# Minibinder design against a bacterial anti-sigma factor antagonist

The target was a bacterial anti-sigma factor antagonist, or possibly one domain of it.

Target sequence: MQIAITQHDTIFVLAITGSVDSLNADELTQRFAASTSQGNVHLVADFSLVNYTSSAGLRSLLGAVKSCRLAGGDLRMAAVQPQVKRVLEIAGFTSILKIFPDVRHAVESFTEAA

Starting binder, 76 residues: QPTMSFDDFAKFLIRQFKDYFKDYKEAKREGASPEELEELEEDLDIILDAMKEPFDEFGGYAELYDRFKEQYRKAQ

The two are predicted to dock like this:
Amino acid sequence: MQIAITQHDTIFVLAITGSVDSLNADELTQRFAASTSQGNVHLVADFSLVNYTSSAGLRSLLGAVKSCRLAGGDLRMAAVQPQVKRVLEIAGFTSILKIFPDVRHAVESFTEAA
Amino acid sequence: QPTMSFDDFAKFLIRQFKDYFKDYKEAKREGASPEELEELEEDLDIILDAMKEPFDEFGGYAELYDRFKEQYRKAQ
């Protein structure tokens, strides 16, 4: 698993590549926590190159969205592949997180009226 | 669409577990193939893991999570 971070004004995009599993989910959690601890609480998880996530990956995402919302921000997802989307649906993530077809839509969602 | 509250999310997961666990028990009783049972077990594992975070953080539901884990373990 690899994580690349890009910044779009006050919005941070975490581009995740590969599989998210119990061996690497802590790294994802730490990268989310590093962003929020620096006051960067408008995050996008770009899943366009994620072909698999374990339950450990789901817990990382849930902890991060909670942390972002407690700080007045949000974590949103982009470009989730169909097989990963099924996992998210079973776990209710499609109701607890905002998910967009691509990174551009996810980033723009932070500047549009609620 | 407004997103679900974390309390409503916990309630959603309770219902998800109950529904999927019912299907699992019925499949075992009816002699479903190992592949069919594995798919249901994967889905139940997803639901239980999702429960852990809100149940650990929002009180109230922690004993329910423990009961669901034990019920599932006994049924396996």
């Amino acid at each position: 698993m690899q994580i690349a971070i890009t910044q779009h004004d006050t919005i941070f995009v975490l581009a995740i590549t590969g599989s998210v599993d119990s061996l690497n989910a802590d790294e994802l959690t730490q990268r989310f926590a590093a962003s929020t601890s620096q006051g960067n609480v408008h995050l996008v998880a770009d899943f366009s190159l994620v072909n698999y996530t374990s339950s450990a990956g789901l817990r990382s995402l849930l902890g991060a969205v909670k942390s972002c919302r407690l700080a007045g921000g949000d974590l949103r997802m982009a470009a989730v592949q169909p097989q990963v989307k099924r996992v998210l649906e079973i776990a209710g993530f499609t109701s607890i997180l905002k998910i967009f077809p691509d990174v551009r839509h996810a980033v723009e969602s932070f500047t549009e009226a609620a | 669409q407004p997103t679900m509250s974390f309390d409503d999310f916990a309630k959603f997961l309770i219902r998800q577990f109950k529904d999927y666990f019912k299907d699992y028990k019925e499949a075992k009783r009816e002699g479903a193939s190992p592949e069919e049972l594995e798919e249901l077990e994967e889905d139940l594992d997803i639901i239980l893991d999702a429960m852990k975070e809100p149940f650990d953080e929002f009180g109230g539901y922690a004993e329910l999570y423990d009961r669901f884990k034990e019920q599932y373990r006994k049924a396996q």

The site was mostly helical, spanning target residues S55 to R69 and R86 to K98. Its nonpolar side chains, including L62, V87, I90, A91, F93 and I96, lay among basic ones such as R59, K66 and R86. The binder met it with an N-terminal loop and its first two helices.

All structures and binding outcomes here were computed, and none came from an assay. Each candidate was compared with the parent sequence, the best design up to that point.

Candidate 1. In F9Y/P54H, the original F9 lay against target L62, G92, F93 and I96, while P54 had no lasting contact. The candidate was predicted to bind better and became the parent sequence. Y9 kept those contacts and hydrogen bonded to the backbone of target A91, and H54 reached target L62 and hydrogen bonded to K66. Either new bond may have outweighed the packing lost at binder F6, L13 and A50.

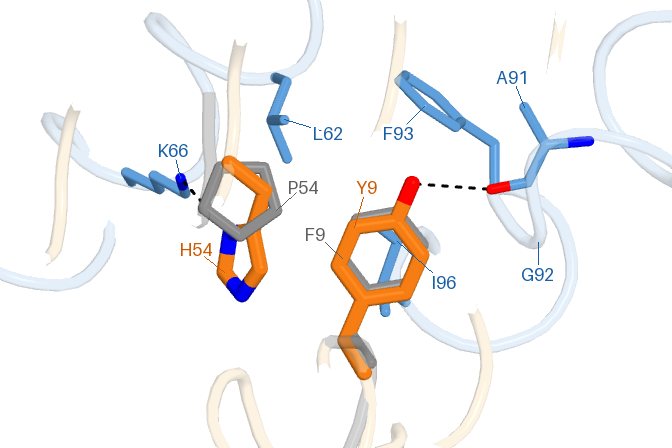
F9Y/P54H, with old side chains in gray, new ones in orange and target L62, K66, A91, G92, F93 and I96 in blue. Each close-up shows one of several predicted models, with close polar atoms joined by dashes; the discussion ignores those that don't recur across predictions.

Candidate 2. L13Y/E53Q replaced a leucine that grazed target A91 and a glutamate resting on target R59 and L62. Predicted binding was far worse, and no reliable complex emerged. Tyrosine may have crowded the interface or the binder's own core, though the substitutions were not separated.

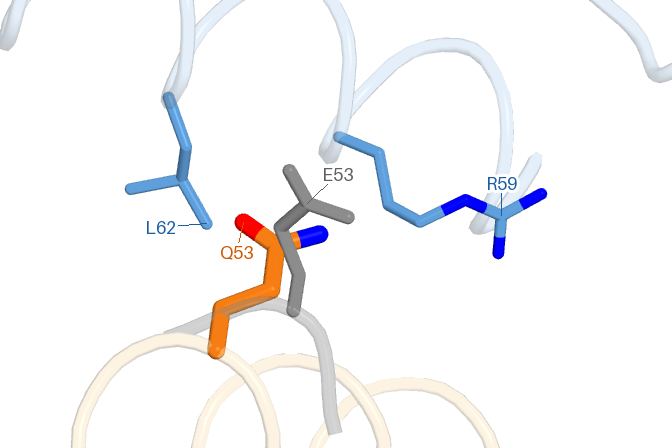
E53Q beside target R59 and L62.

Candidate 3. L13F/A50Y altered two residues that only brushed target A91. This candidate was predicted to bind far worse, with no dependable placement. Two new aromatic rings probably needed more room than the space around that alanine offered.

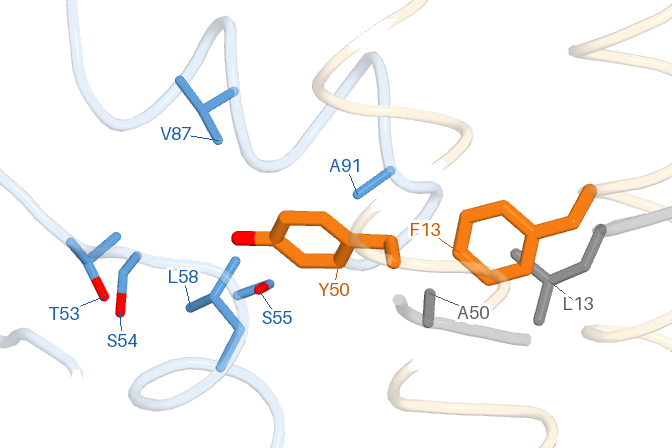
A50Y and L13F near target S55, L58, V87 and A91.

Candidate 4. Before Y9K/F12H/D43F/D49N, Y9 occupied the patch around target F93, and F12 covered target G92. D43 formed a salt bridge with target R86 and touched I90, while D49 hydrogen bonded to target S55. The variant was predicted to bind far worse and could not be placed with confidence. A charge in the nonpolar patch and a lost salt bridge were both plausible causes.

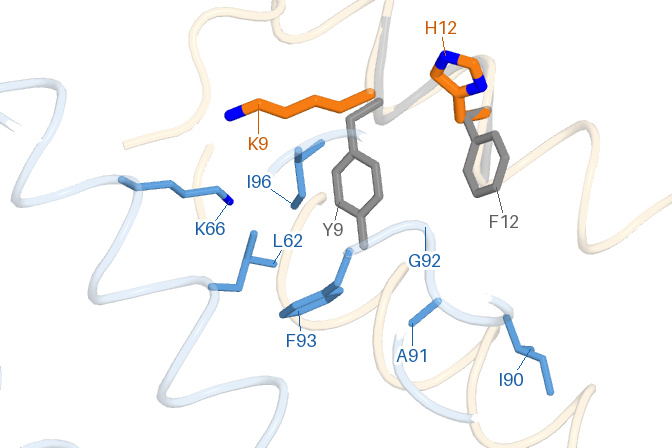
Y9K and F12H overlaid on the parent's pose, with target L62, A91, G92, F93 and I96.

Candidate 5. T3Q/M4T/F6Q/L13S changed the N-terminal region. T3 had hydrogen bonded to target R69 and touched I96 and K98, and M4 had paired backbones with target S95. F6 had lain on target V65, K66 and R69, with L13 just reaching A91. Binding was predicted to be far worse, and the pose was unresolved. Making three greasy side chains polar probably removed too much packing.

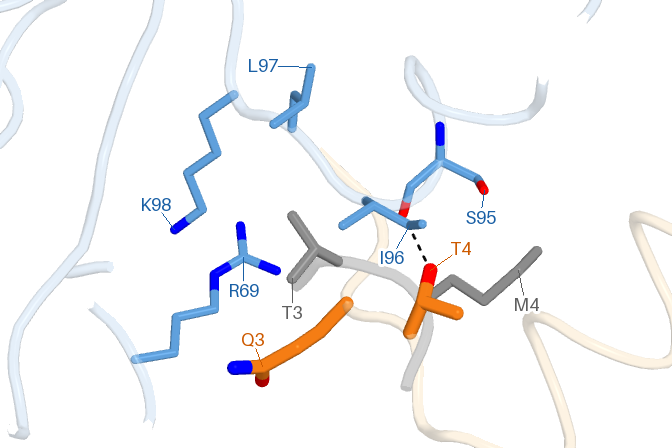
T3Q and M4T near target R69 and S95 to K98.

Candidate 6. Y9M/A50Y exchanged the tyrosine bonded to the backbone of target A91 and the alanine skimming that same residue. The pair was predicted to bind far worse, without a credible complex. Methionine lacks both ring and hydroxyl, but A50Y, shared with candidate 3, could also have been responsible.

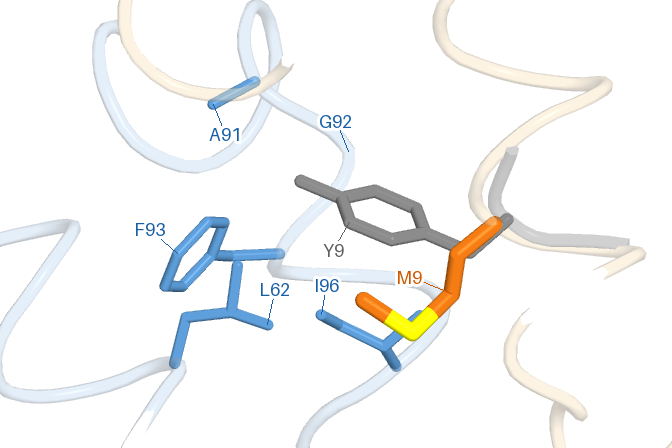
Y9M superimposed on the parent's pose, with target L62, A91, G92, F93 and I96.

Candidate 7. F12T/Y20H/I47V/E53D involved residues facing target G92 (F12), I90 (I47 and, faintly, Y20), and R59 and L62 (E53). It was predicted to bind about as well as the parent sequence, which was retained. T12 only skimmed target G92 and S95, while H20 and V47 sat on I90. D53 formed a salt bridge with target R59, and Q16 gained a hydrogen bond to the backbone of target E89. These polar gains may have offset thinner packing.

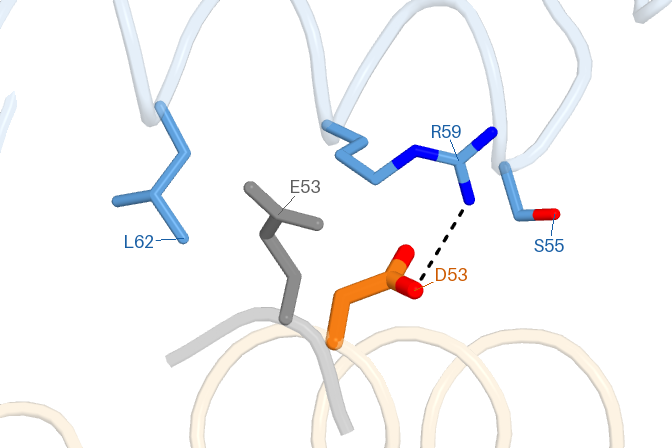
E53D with target S55, R59 and L62.

Candidate 8. In M4Q/F12Q/E39D/D43I, the outgoing M4 touched target S95 and I96, F12 touched target G92, and both acids formed salt bridges with target R86. It was predicted to bind far worse, and no trustworthy pose was found. Shortening one acid and removing the other may have left the arginine poorly paired, although the two glutamines could also have contributed.

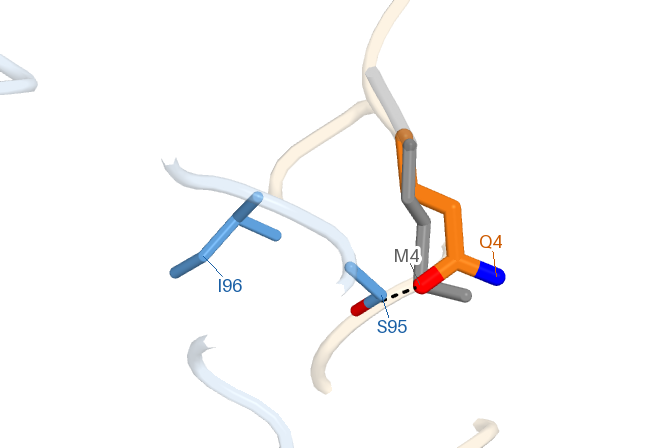
M4Q next to target S95 and I96.

Candidate 9. L13A/E53A trimmed the leucine near target A91 and the glutamate on target R59 and L62. Predicted binding again came out far worse. A13 made no consistent contact, and A53 reached only target R59. Every candidate altering L13, whether to a larger or smaller residue, had fared badly, suggesting that leucine supported the binder's own packing. It was never changed alone, however.

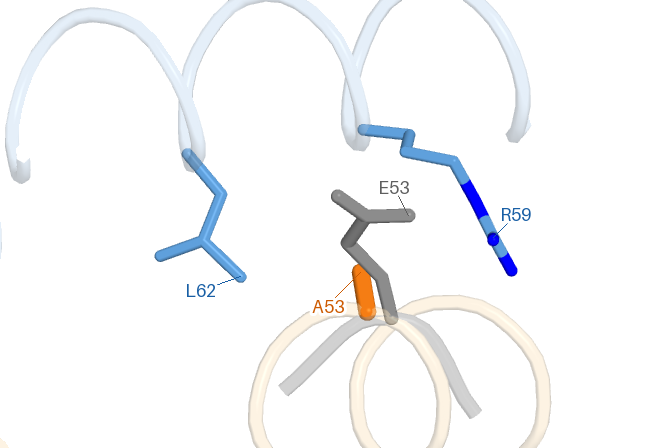
E53A beside target R59 and L62.

Candidate 10. I46V/E57D shortened I46, which lay on target V87, I90 and A91, and E57, which packed against target K66 and formed a salt bridge with it. Predicted binding was essentially unchanged, and the parent sequence stayed. V46 reached the same residues and D57 kept the salt bridge, so preserving each side chain's character apparently sufficed.

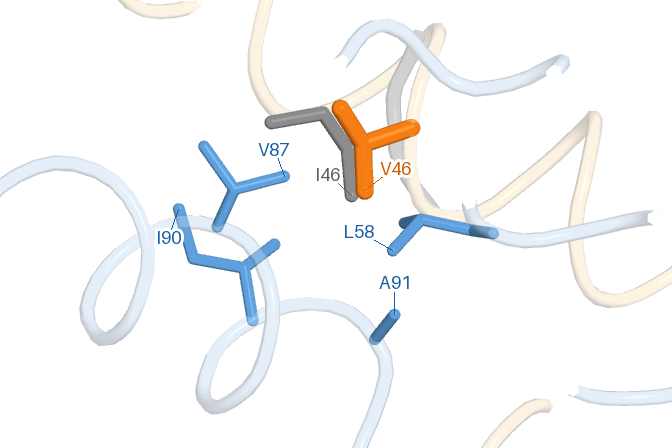
I46V among target L58, V87, I90 and A91.

Candidate 11. T3P/F6L/F12H/K22R replaced T3, bonded to target R69, along with F6 on target V65, K66 and R69, F12 on target G92, and the noncontacting K22. The result was predicted to bind far worse. P3 kept its packing but lost the hydrogen bond, L6 only grazed target L62 and I96, and H12 hardly reached G92. Since position 12 had tolerated threonine, losing the F6 ring was a reasonable suspect, as was the rigid proline.

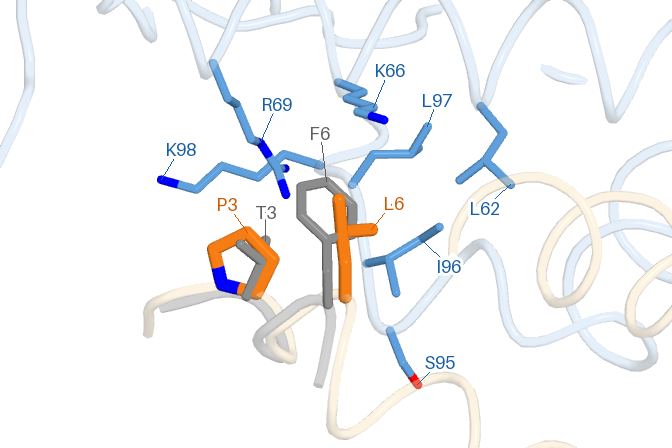
T3P and F6L with target L62, K66, R69, I96 and K98.

Candidate 12. Ahead of Q1M/Q16M/I46F/F58M, the backbone of Q1 hydrogen bonded to target K98, and Q16 to the backbone of target I90. I46 lay on target V87, I90 and A91, and F58 on target K66. This set was predicted to bind far worse and gave no convincing complex. Methionine could not replace the Q16 hydrogen bond, and phenylalanine may have overfilled a spot that suited isoleucine and valine.

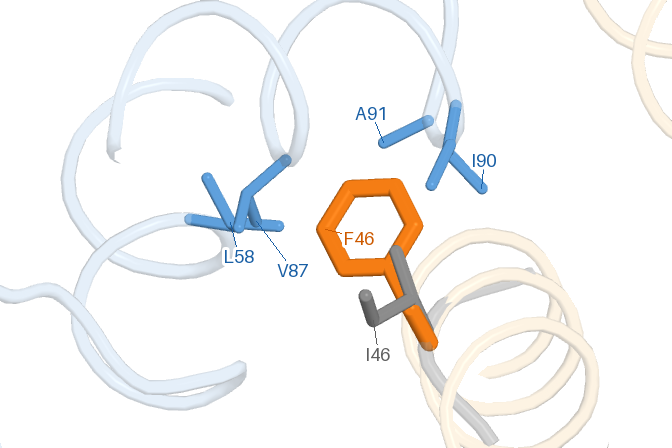
I46F laid over the parent's pose, with target L58, V87, I90 and A91.

Candidate 13. E39Q/E57L replaced two glutamates that formed salt bridges with target R86 and K66, respectively. The candidate was predicted to bind better, and both substitutions entered the parent sequence. Q39 scarcely touched target R86, but L57 settled on target R59 and L62. Binder D56 gained a salt bridge with target R59, while T3 and A50 picked up target L97 and A91. Covering nonpolar surface was plausibly worth more than the exposed charge pairs, for which water competes.

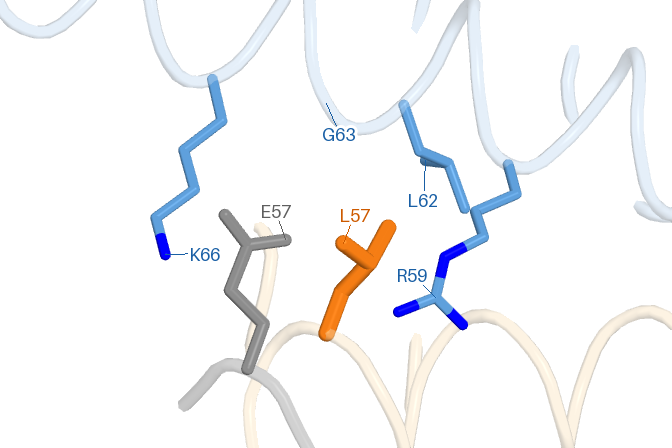
E57L near target R59, L62, G63 and K66.

Candidate 14. Y20W/D49I changed residues resting on target I90 and S55, respectively. The modelled complex was predicted to bind far worse. Both replacements kept those partners and L57 gained target G63, but Q16 lost its hydrogen bond, Y9 left target L62 and D43 left target I90. The added bulk may have nudged the binder out of position.

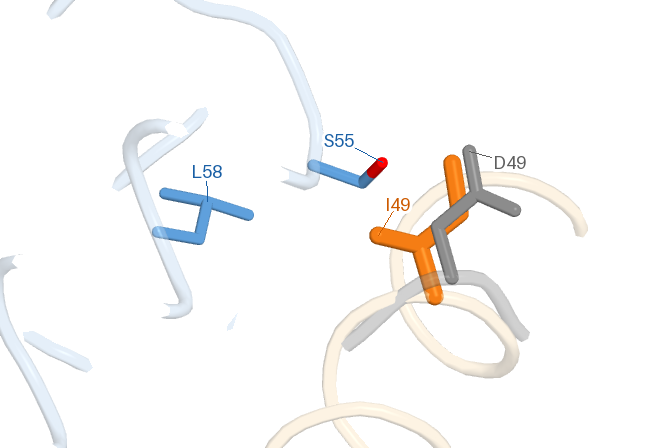
D49I beside target S55 and L58.

Candidate 15. In T3L/L37I, T3 had hydrogen bonded to target R69 and lain along I96, L97 and K98, whereas L37 had no regular contact. Binding was predicted to be about the same, so neither substitution was kept. L3 lost the hydrogen bond but extended its packing to target S95, apparently an even trade. I37 stayed clear of the target.

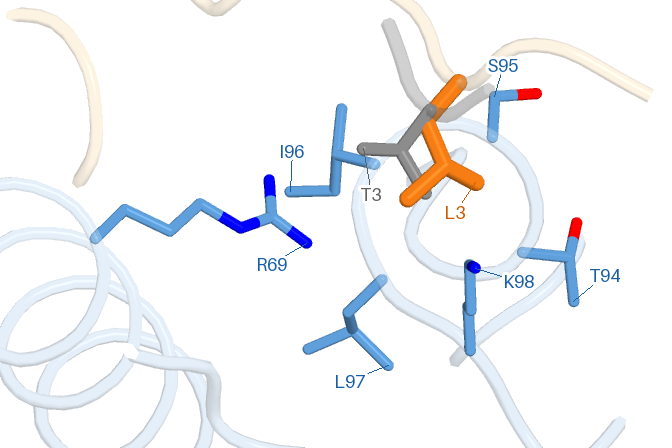
T3L with target R69 and T94 to K98.

Candidate 16. T3V/E53T replaced the same threonine and a glutamate that now touched target S55 and formed a salt bridge with R59. It was predicted to bind on a par with the parent sequence, which stood. V3 preserved the packing on target I96 to K98, T53 lay on target R59 and L62, and D49 hydrogen bonded to target S55. Neither the T3 hydroxyl nor the E53 charge seemed essential.

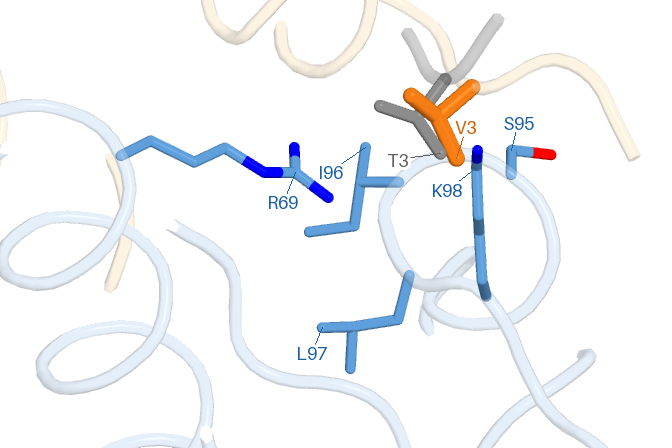
T3V alongside target R69 and S95 to K98.

Candidate 17. M4L/L40M exchanged M4, which lay on target S95 and paired backbones with it, and L40, which had no persistent contact. No real change in binding was predicted, and the pair was not adopted. L4 kept both interactions, as expected when the hydrogen bond comes from the main chain. M40 remained off the interface.

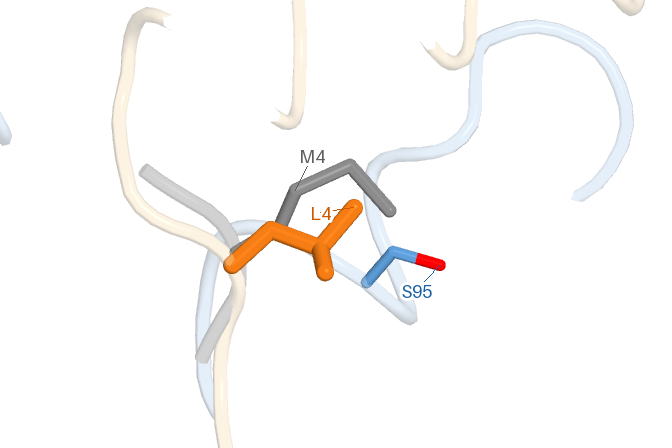
M4L next to target S95.

Candidate 18. T3L/M4L/D49G/A62Q altered the two loop residues along target S95 to K98, the aspartate on target S55 and a noncontacting alanine in the binder's third helix. It was predicted to bind better and became the parent sequence. L3 and L4 behaved as before, G49 only skimmed target S55, Q62 made no contact, and Y9 slipped off target L62. The contacts did not explain the gain. Since each leucine had appeared in a neutral candidate, D49G, A62Q or the combination may have mattered.

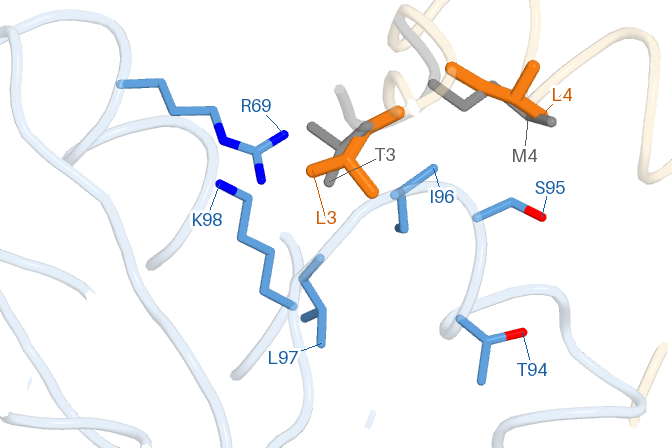
T3L and M4L with target R69 and T94 to K98.

Candidate 19. M51E/R73K changed two binder residues with no sustained target contact. Predicted binding was level with the parent sequence, which was kept. Neither new residue reached the target, although binder L13 came to rest on target A91. Their distance from the site probably explained the lack of effect.

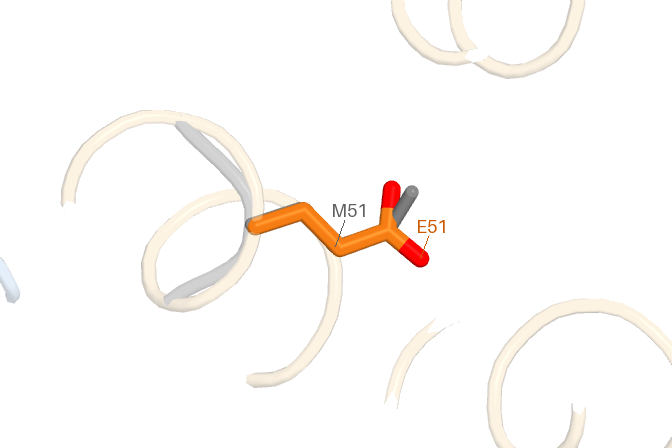
M51E, with no target residue close enough to be drawn.

The best design was candidate 18, carrying T3L/M4L/F9Y/E39Q/D49G/P54H/E57L/A62Q. It was predicted to bind far better than the starting binder, with a confidently modelled interface.

Final sequence: QPLLSFDDYAKFLIRQFKDYFKDYKEAKREGASPEELEQLEEDLDIILGAMKEHFDLFGGYQELYDRFKEQYRKAQ

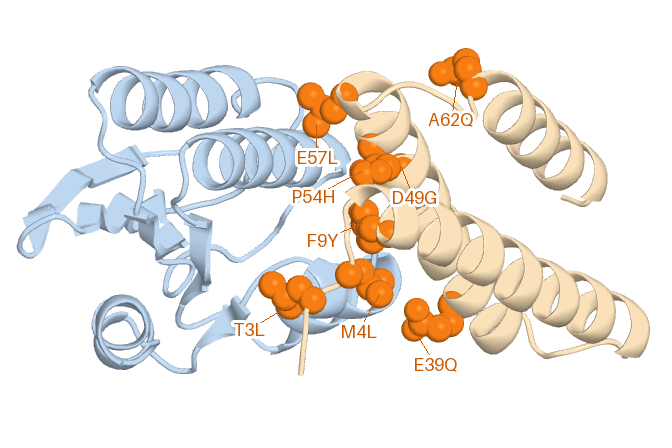
The final complex, with the target in pale blue, the binder in pale orange and side chains differing from the start as orange spheres.

The predictions favored close nonpolar packing supported by hydrogen bonds to the target's backbone. Binder Y9 covered target A91 to F93 and I96 while bonding to A91, and Q16 bonded to target I90. Medium aliphatic side chains at binder positions 46 and 47, with a small alanine at 50, suited target V87, I90 and A91. Aromatic F6 and F58 lay against target K66, leucine at 57 covered target R59 and L62, and the loop at positions 3 and 4 followed target S95 to K98 with some freedom of side chain. Binder D43 paired with target R86, and E53 and D56 with target R59, although the acids at 39, 53 and 57 could be given up.

The predictions argued against adding bulk at binder positions 20, 46, 49 and 50, replacing L13, or losing F6, Y9, Q16 or D43. Each of those substitutions came with others, so the warnings applied most firmly to the combinations tried.